# Designing a minibinder against a bacterial four-helix bundle protein

The target is a bacterial four-helix bundle protein: MSESLVYKKAFHFSIDIVNFYKTLLKDKKEYILSKQLLRCGTSVGANIKEALDAQSKPDFLSKMNIALKEASEVEYWLDLLKSIDYLDEKLYRDLMSQCIELNRMLSAIVKTVKCQVKQIKDFS

The starting minibinder is: MSVLEELREHYNRMQALLSKLLHAKTVEEARRVLEEAEELVDRSDELIEAAPGDTADPDELSELKDSIFAVMDVLDWFFNVDFEDDDA

In silico complex, binder last:
């Protein structure tokens, strides 16, 4: 049984988010926006973990969709923090690249599961 | 065949394997499907690693890789729910 590929990537992303959060506290003395980023950034992996433990398609999809929503919110905070010069170009590109990758994988997972549910439609 | 064309074929094969898993009648049949999917993911990784650095658009290569990995995670989840410890 292989380890979940999207979960592995999301956990690595969470580590990078935590490390960036620490720099906002220490170097920028920023305590409010950084907490928003931390919450959504680490929630991606947490919701993926819950989805992997789900025992039904609706629960699996629900948790994967929440993870996708959290990843989309991370994009907003990364853009904002870069726009106000709290996030340098190199780190922004790295974090955004990881976030886009997670968005693509989560979207593909949701689409794949939804397509299997719709294929079972029977007119009887 | 280009690397992108081969990866698109691998993605289509992964979707076919998912359908096969969902119609599997025994744990042994499902396990063989899962093993075939894992081998296909490994071949996809090998293709990407072996590709010369300028033979394919890096963004398109990454997108196909992410899609193949996503289907693998779906296969794993369905196998765990439908066949692992279901009658233990």
């Amino acid at each position: 049984m292989s380890e979940s590929l999207v979960y592995k990537k999301a956990f690595h992303f969470s580590i990078d988010i935590v490390n960036f959060y620490k720099t906002l506290l220490k170097d920028k003395k920023e305590y409010i926006l950084s907490k928003q980023l931390l919450r959504c950034g680490t929630s991606v992996g947490a919701n993926i973990k819950e989805a992997l433990d789900a025992q039904s398609k609706p629960d699996f999809l629900s948790k994967m969709n929440i993870a996708l929503k959290e990843a989309s919110e991370v994009e907003y905070w990364l853009d904002l923090l870069k726009s106000i010069d709290y996030l340098d170009e190199k780190l922004y590109r790295d974090l955004m690249s990881q976030c886009i990758e997670l968005n693509r994988m989560l979207s593909a997972i949701v689409k794949t599961v939804k397509c299997q549910v719709k294929q079972i439609k029977d007119f009887s | 065949m280009s690397v992108l064309e081969e990866l698109r074929e691998h993605y289509n094969r992964m979707q076919a394997l998912l359908s096969k898993l969902l119609h599997a009648k025994t744990v042994e049949e499902a396990r063989r499907v899962l093993e075939e999917a894992e081998e296909l993911v490994d071949r996809s990784d090998e293709l990407i690693e072996a590709a010369p650095g300028d033979t394919a658009d890096p963004d398109e290569l990454s997108e196909l890789k992410d899609s193949i990995f996503a289907v693998m995670d779906v296969l794993d989840w369905f196998f765990n729910v439908d066949f692992e410890d279901d009658d233990a």

All structures and effects on binding described here are computed rather than measured.

## A70Y and D73F

What happens when A70Y and D73F put two aromatic rings on the binder's third helix? The mutant scores far below the starting design, which serves as the reference until a mutant outscores it.

Binder Ala70 fits against target Met105, Ala108 and Ile109, while binder Asp73 hydrogen-bonds to the backbone of target Leu5 and Val6. The mutant cannot be placed reliably on the target, so crowding and lost hydrogen bonds are only plausible causes.

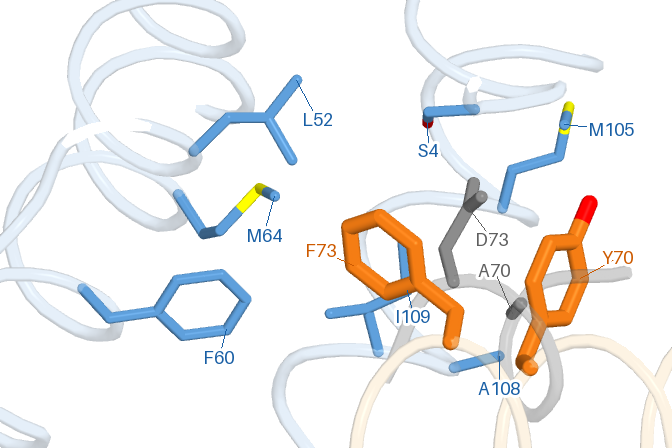
D73F and A70Y, with old side chains in gray and new ones in orange, among blue target residues including Ser4, Phe60, Met105 and Ile109. Throughout, dashed lines are the polar contacts of just the one model drawn; a bond that most other predictions lack is treated as absent in the text.

## F69Q, D73N and V74T

How does the third helix take the neutral, polar side chains of F69Q, D73N and V74T? This mutant scores far below the reference.

Binder Phe69 normally rests on target Leu5, Lys9 and Met105, and binder Val74 on target Ile109, Thr112 and Val113. Both positions become less hydrophobic while position 73 loses its charge. No dependable complex emerges to show which change matters most.

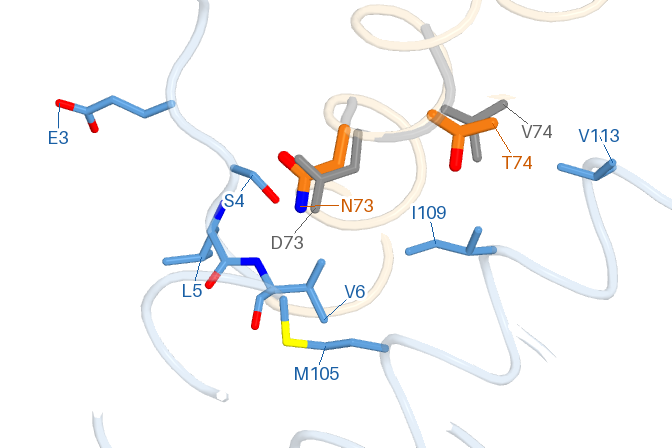
D73N and V74T near target Ser4, Leu5, Val6, Ile109 and Val113.

## E63V, A70F and W77F

What about E63V, A70F and W77F, along the same helix? Together they score far below the reference.

Binder Glu63 lies against target Arg104. Binder Trp77 nestles among target Leu52, Ser56, Lys57 and Phe60 and hydrogen-bonds to the backbone of target Ala54. A phenylalanine ring cannot make that bond, and another may be too bulky at position 70, though the mutant's placement is too uncertain to tell.

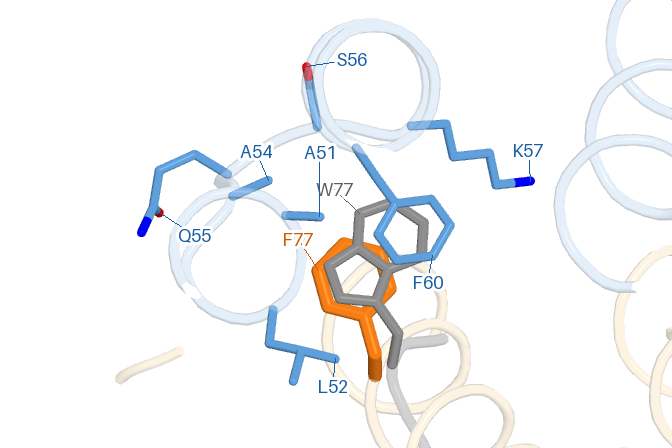
W77F beside target Leu52, Ala54, Lys57 and Phe60.

## F69Y, V74T and E84D

How much difference do the conservative mutations F69Y, V74T and E84D make? The mutant lands far below the reference.

Binder Tyr69 keeps target Leu5 and Lys9 but loses Met105, and binder Thr74 keeps target Thr112 but loses Ile109 and Val113. E84D, in the binder's tail, removes only a faint contact. The lost hydrophobic packing probably outweighs a new hydrogen bond from binder Gln15 to target Thr112.

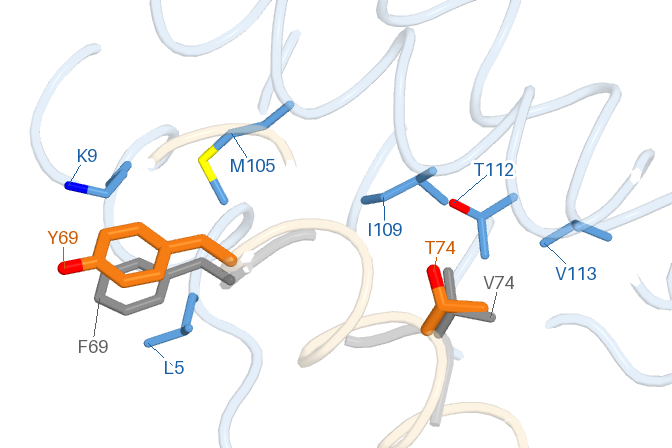
F69Y and V74T with target Leu5, Lys9, Met105, Ile109, Thr112 and Val113.

## L18F, E38D and D73E

What follows from L18F, E38D and D73E, one on each binder helix? The result scores below the reference.

Binder Phe18 reaches target Thr112 as well as Gln116, and binder Asp38 makes no lasting contact. Binder Glu73 retains the backbone hydrogen bonds and adds one to target Ser4. However, binder Phe69 and Met72 lose target Lys9 and Leu5 respectively, perhaps because the longer side chains disturb the fit.

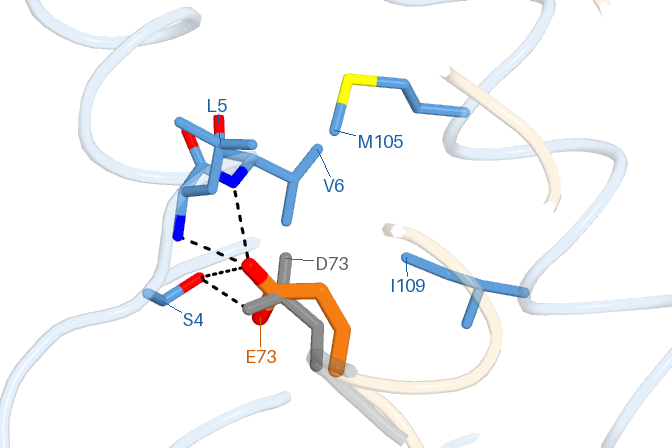
D73E beside target Ser4, Leu5, Val6 and Ile109.

## L22D, A70D and E84L

Where do L22D, A70D and E84L leave the design? It scores far below the reference.

Binder Leu22, on the first helix, had touched target Gln116, while binder Glu84 only grazed target Met1. With no trustworthy bound structure the cause is unclear, but A70D is a suspect: burying a charge against target Met105, Ala108 and Ile109 should be costly.

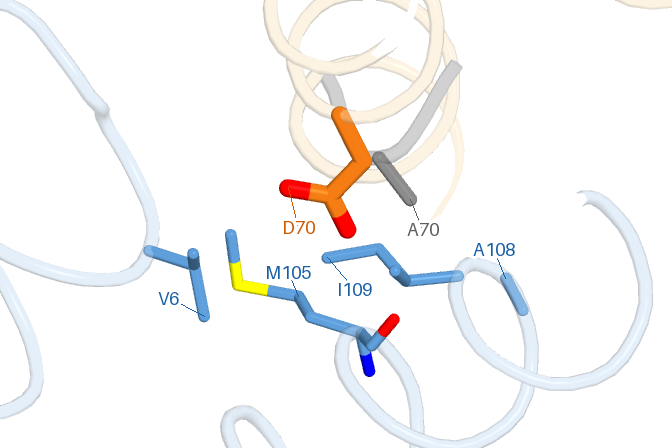
A70D among target Val6, Met105, Ala108 and Ile109.

## E63F and D73L

What if E63F and D73L make two acidic positions on the third helix hydrophobic? The mutant scores about level with the reference and is not kept.

The binder shifts, and its Leu73 trades the backbone hydrogen bonds for packing against target Leu52, Phe60 and Ile109. Binder Phe63 leaves target Arg104 and just brushes Lys111. The new hydrophobic contacts may compensate for the lost bonds and for reduced packing nearby.

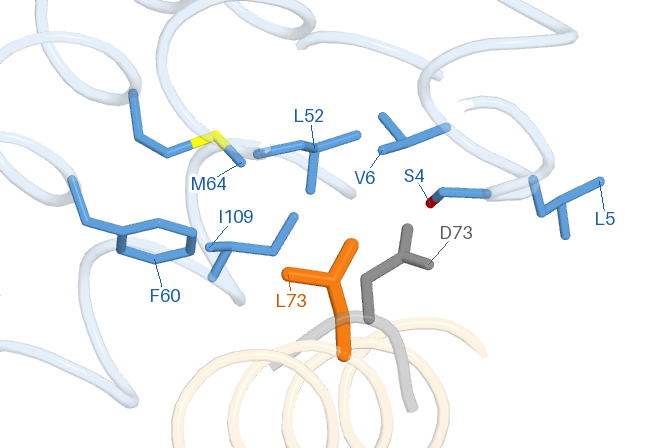
D73L with target Leu5, Val6, Leu52, Phe60 and Ile109.

## S19A, D59E and D76V

How do S19A on the first helix and D59E and D76V on the third fare? They score above the reference, and all three are carried forward.

Binder position 19 has no stable target contact before or after. The longer binder Glu59 just reaches target Arg104, while binder Val76 gives up a hydrogen bond to target Ser2. These contacts hardly explain the gain, although alanine and glutamate do favor helices more than the residues they replace.

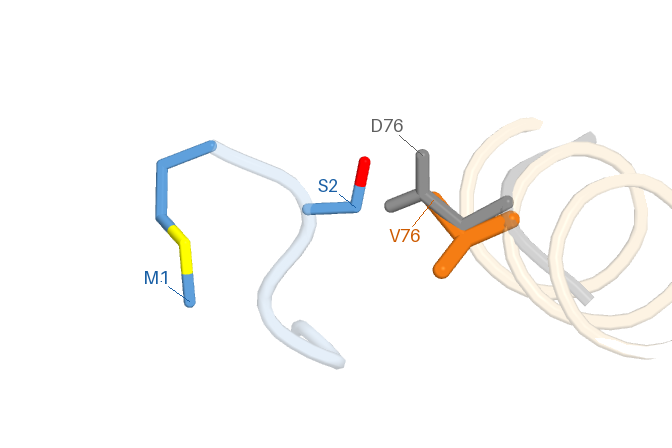
D76V next to target Met1 and Ser2.

## L22Q and V81A

What do L22Q and V81A do at the edge of the interface? The pair scores below the new reference.

Binder Leu22 now only skims target Gln116, and glutamine adds an equally faint contact with target Lys57. Near the end of the binder's third helix, Ala81 loses valine's light touch on target Ala54 and Gln55. Such small changes offer no clear explanation.

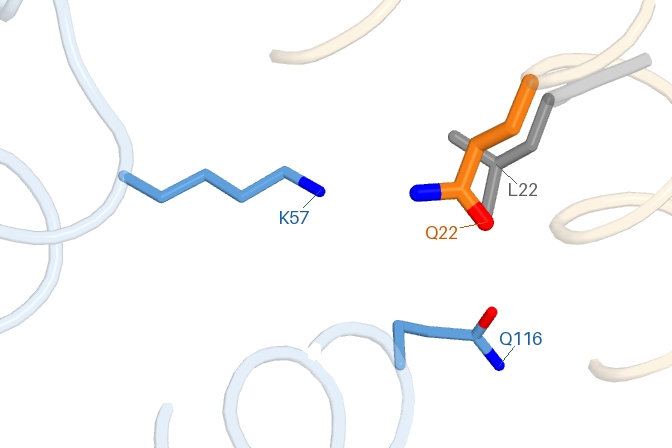
L22Q near target Lys57 and Gln116.

## L18S, L22Q and A70G

And if L22Q comes with L18S and A70G? This mutant scores above the reference and replaces it.

The binder's first helix gains hydrogen bonds: Ser18 to target Gln116, Gln22 to target Lys57, and the unchanged Gln15 to target Thr112. Both leucines had only grazed this polar patch. Binder Gly70 packs less than alanine did, but might let the helices settle differently. No single mutation can take the credit.

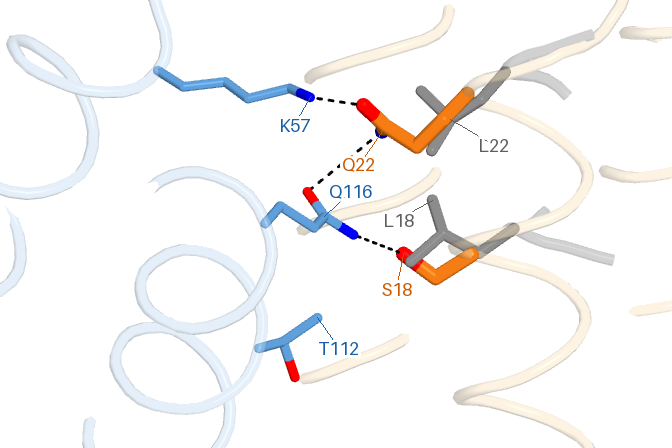
L22Q and L18S with target Lys57, Thr112 and Gln116.

## E38K, E59Q and W77V

What comes of removing two acids with E38K and E59Q while shrinking the tryptophan with W77V? The mutant scores below the reference.

Binder positions 38 and 59 have little target contact either way. Binder Val77 still meets target Leu52 and Phe60 but loses Ala54, Ser56 and Lys57. The binder also moves, and its Asp73 loses the hydrogen bond to target Leu5. Valine is probably too small for the tryptophan's site.

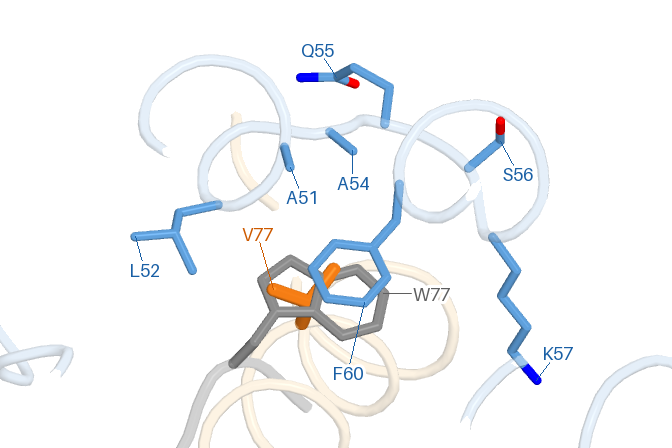
W77V amid target Leu52, Ala54, Ser56, Lys57 and Phe60.

## L34A and D73N

How does the design respond to L34A and the similarly shaped side chain of D73N? It falls far below the reference.

No reliable complex is predicted. In the reference, binder Asp73 hydrogen-bonds to target Ser4 and the backbone of Leu5 and Val6, at the start of a target helix. A negative charge suits such a site, so asparagine may be a poor substitute. Binder Leu34 lies off the interface on the second helix, but shortening it could weaken the fold.

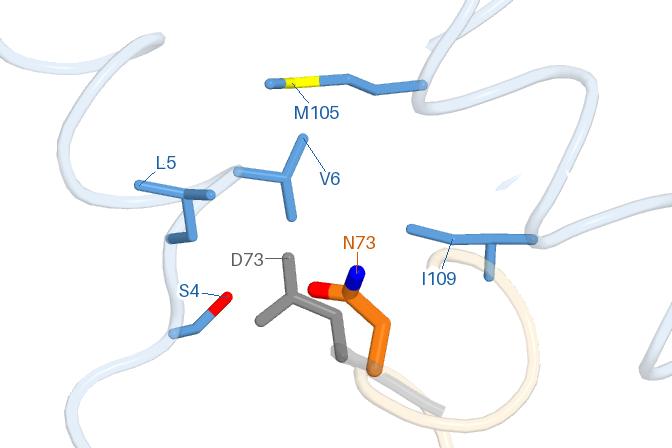
D73N beside target Ser4, Leu5 and Val6.

## E63Y, K65R and W77L

What is the net effect of E63Y, K65R and W77L on the third helix? The combination scores below the reference.

Binder Tyr63 leans more fully on target Arg104, and binder Arg65 gains a salt bridge to target Glu101. Binder Leu77, like valine, keeps only target Leu52 and Phe60, and binder Gln22 loses its hydrogen bond to target Lys57. Even with extra packing by binder Phe78, the gains apparently cannot make up for the tryptophan.

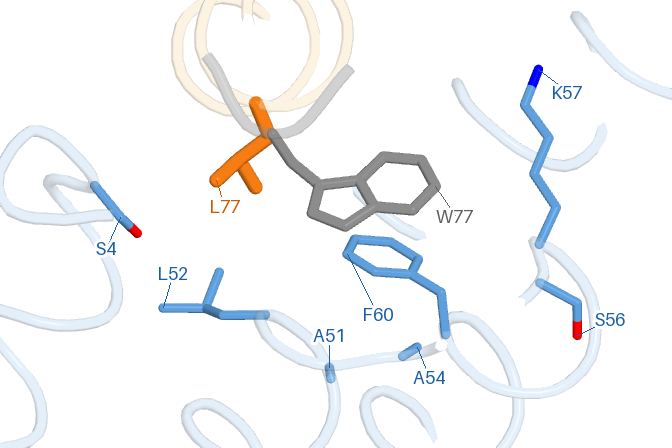
W77L with target Leu52, Ala54, Lys57 and Phe60.

## F69S and D82F

What happens when F69S removes a ring from the third helix and D82F adds one at its end? The mutant scores above the reference, and both mutations are kept.

By now binder Phe69 packs only against target Leu5, so there may be little to lose, and serine still brushes target Leu5 and Met105. Binder Phe82 gains a light contact with target Gln55, and binder Gln22 settles against target Lys57. These modest changes leave the source of the gain uncertain.

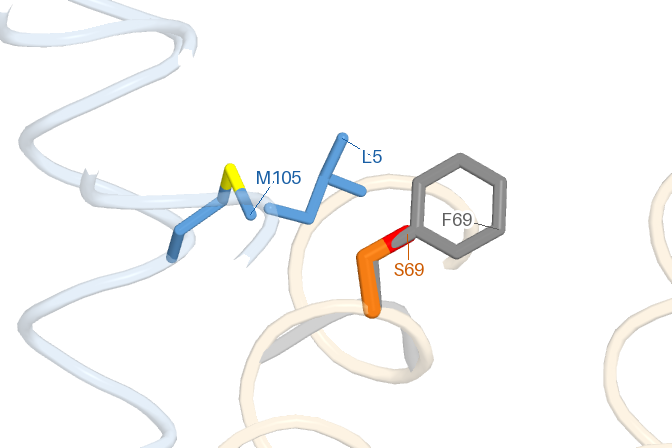
F69S near target Leu5 and Met105.

## E38L, D45Q and D66Y

What does removing three negative charges through E38L, D45Q and D66Y do? The mutant scores on a par with the reference, which stays.

Binder positions 38 and 45, on the second helix, remain off the interface. On the third, binder Tyr66 gives up a salt bridge to target Arg104, but removes a like charge near target Glu101 and reaches Met105. These effects may cancel, as may the hydrogen bonds gained and lost elsewhere.

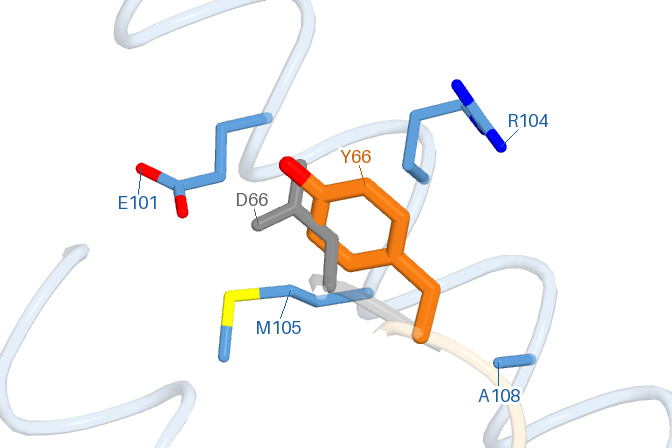
D66Y with target Glu101, Arg104, Met105 and Ala108.

## Q15L, D66Y and V81A

How does D66Y fare alongside Q15L and V81A? The score is essentially unchanged, and the reference stands.

Binder Leu15 loses the hydrogen bond to target Thr112, and binder Ala81 loosens its contact with target Gln55. In return, binder Tyr66 hydrogen-bonds to target Glu101, and binder Glu63 forms a salt bridge with target Arg104. It looks like another even exchange.

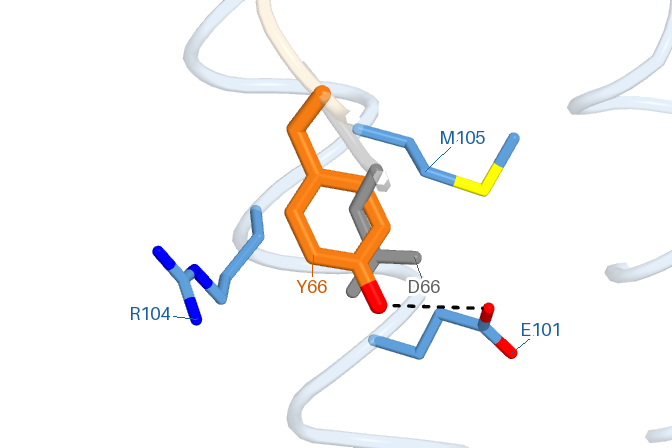
D66Y beside target Glu101, Arg104 and Met105.

## E38L, D66Y and M72A

What about D66Y with E38L and M72A? This mutant also scores about even with the reference and is set aside.

Binder Leu38 and the third helix's Ala72 come within light contact of target Leu5, and binder Tyr66 again bonds to target Glu101. Meanwhile binder Gln15 and Gln22 lose their hydrogen bonds to the target. Across three combinations, tyrosine at position 66 seems tolerated without offering an advantage.

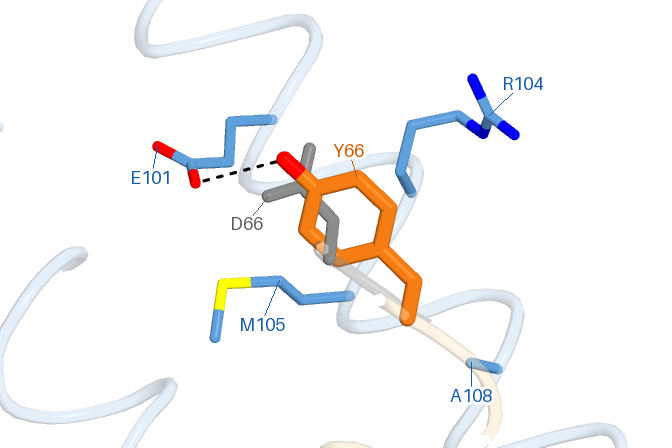
D66Y near target Glu101, Arg104, Met105 and Ala108.

## Y11I, E63A and V81L

Where do Y11I on the first helix and E63A and V81L on the third lead? The mutant scores far below the reference.

Binder Ile11 loses only a glancing contact with target Lys111. Binder Ala63 still touches target Arg104, and binder Leu81 still touches target Gln55. The contacts do not account for so large a drop.

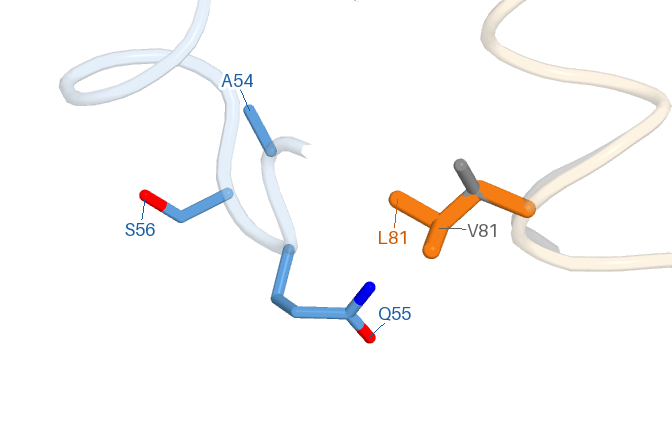
V81L next to target Ala54, Gln55 and Ser56.

## E59Q and W77F

What if E59Q is paired with W77F, which keeps position 77 aromatic? The pair scores far below the reference.

Binder Glu59 forms a salt bridge with target Arg104 in this reference, and glutamine loses it. Binder Phe77 retains target Leu52 and Phe60 but loses Ser56, Lys57 and the hydrogen bond to Ala54. Either mutation could contribute, though the result fits the other tryptophan replacements.

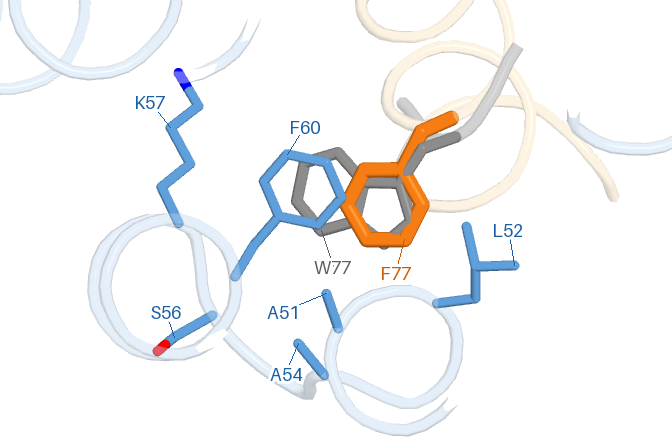
W77F among target Leu52, Ala54, Ser56, Lys57 and Phe60.

## What this target wants from a binder

The best design is the F69S and D82F mutant, which also inherits S19A, D59E, D76V, L18S, L22Q and A70G. It scores far above the start, and its interface is predicted with confidence.

Its sequence is: MSVLEELREHYNRMQALSAKLQHAKTVEEARRVLEEAEELVDRSDELIEAAPGDTADPEELSELKDSISGVMDVLVWFFNVFFEDDDA

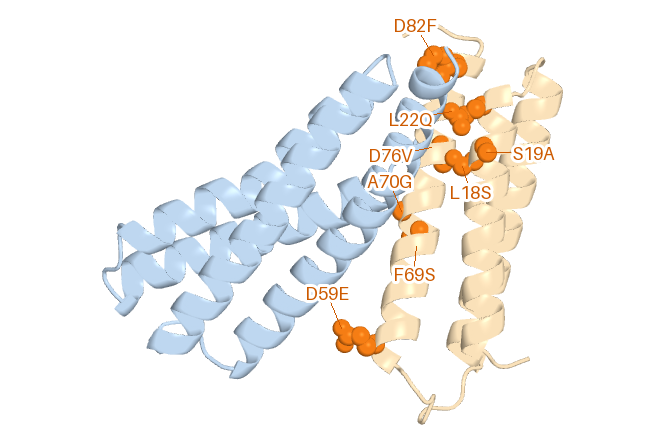
The whole final complex, with the target in pale blue, the binder in pale orange and side chains that differ from the start as orange spheres.

The predictions favor an interface built on the binder's third helix, though mutations always came in groups, so each preference is an inference. Binder Trp77 combines broad packing around target Leu52 and Phe60 with a backbone hydrogen bond to target Ala54. Binder Asp73 caps the target helix at Leu5 and Val6. Among its replacements, only leucine appears in a mutant that holds level, and there the binder shifts. Binder Val74 supplies a hydrophobic surface for target Ile109 and Val113.

Around this core, the predictions favor glycine or alanine at binder position 70, and polar side chains at 18 and 22 that can bond to target Gln116 and Lys57, although Gln22 appears in an improvement only alongside Ser18 and Gly70. Acids at binder positions 59, 63 and 66 surround target Arg104, with tyrosine an acceptable alternative at 66. Position 69 needs no ring in the final setting.

The predictions argue against bulky or charged residues at binder position 70, asparagine at 73, threonine at 74, and smaller hydrophobic substitutes for Trp77.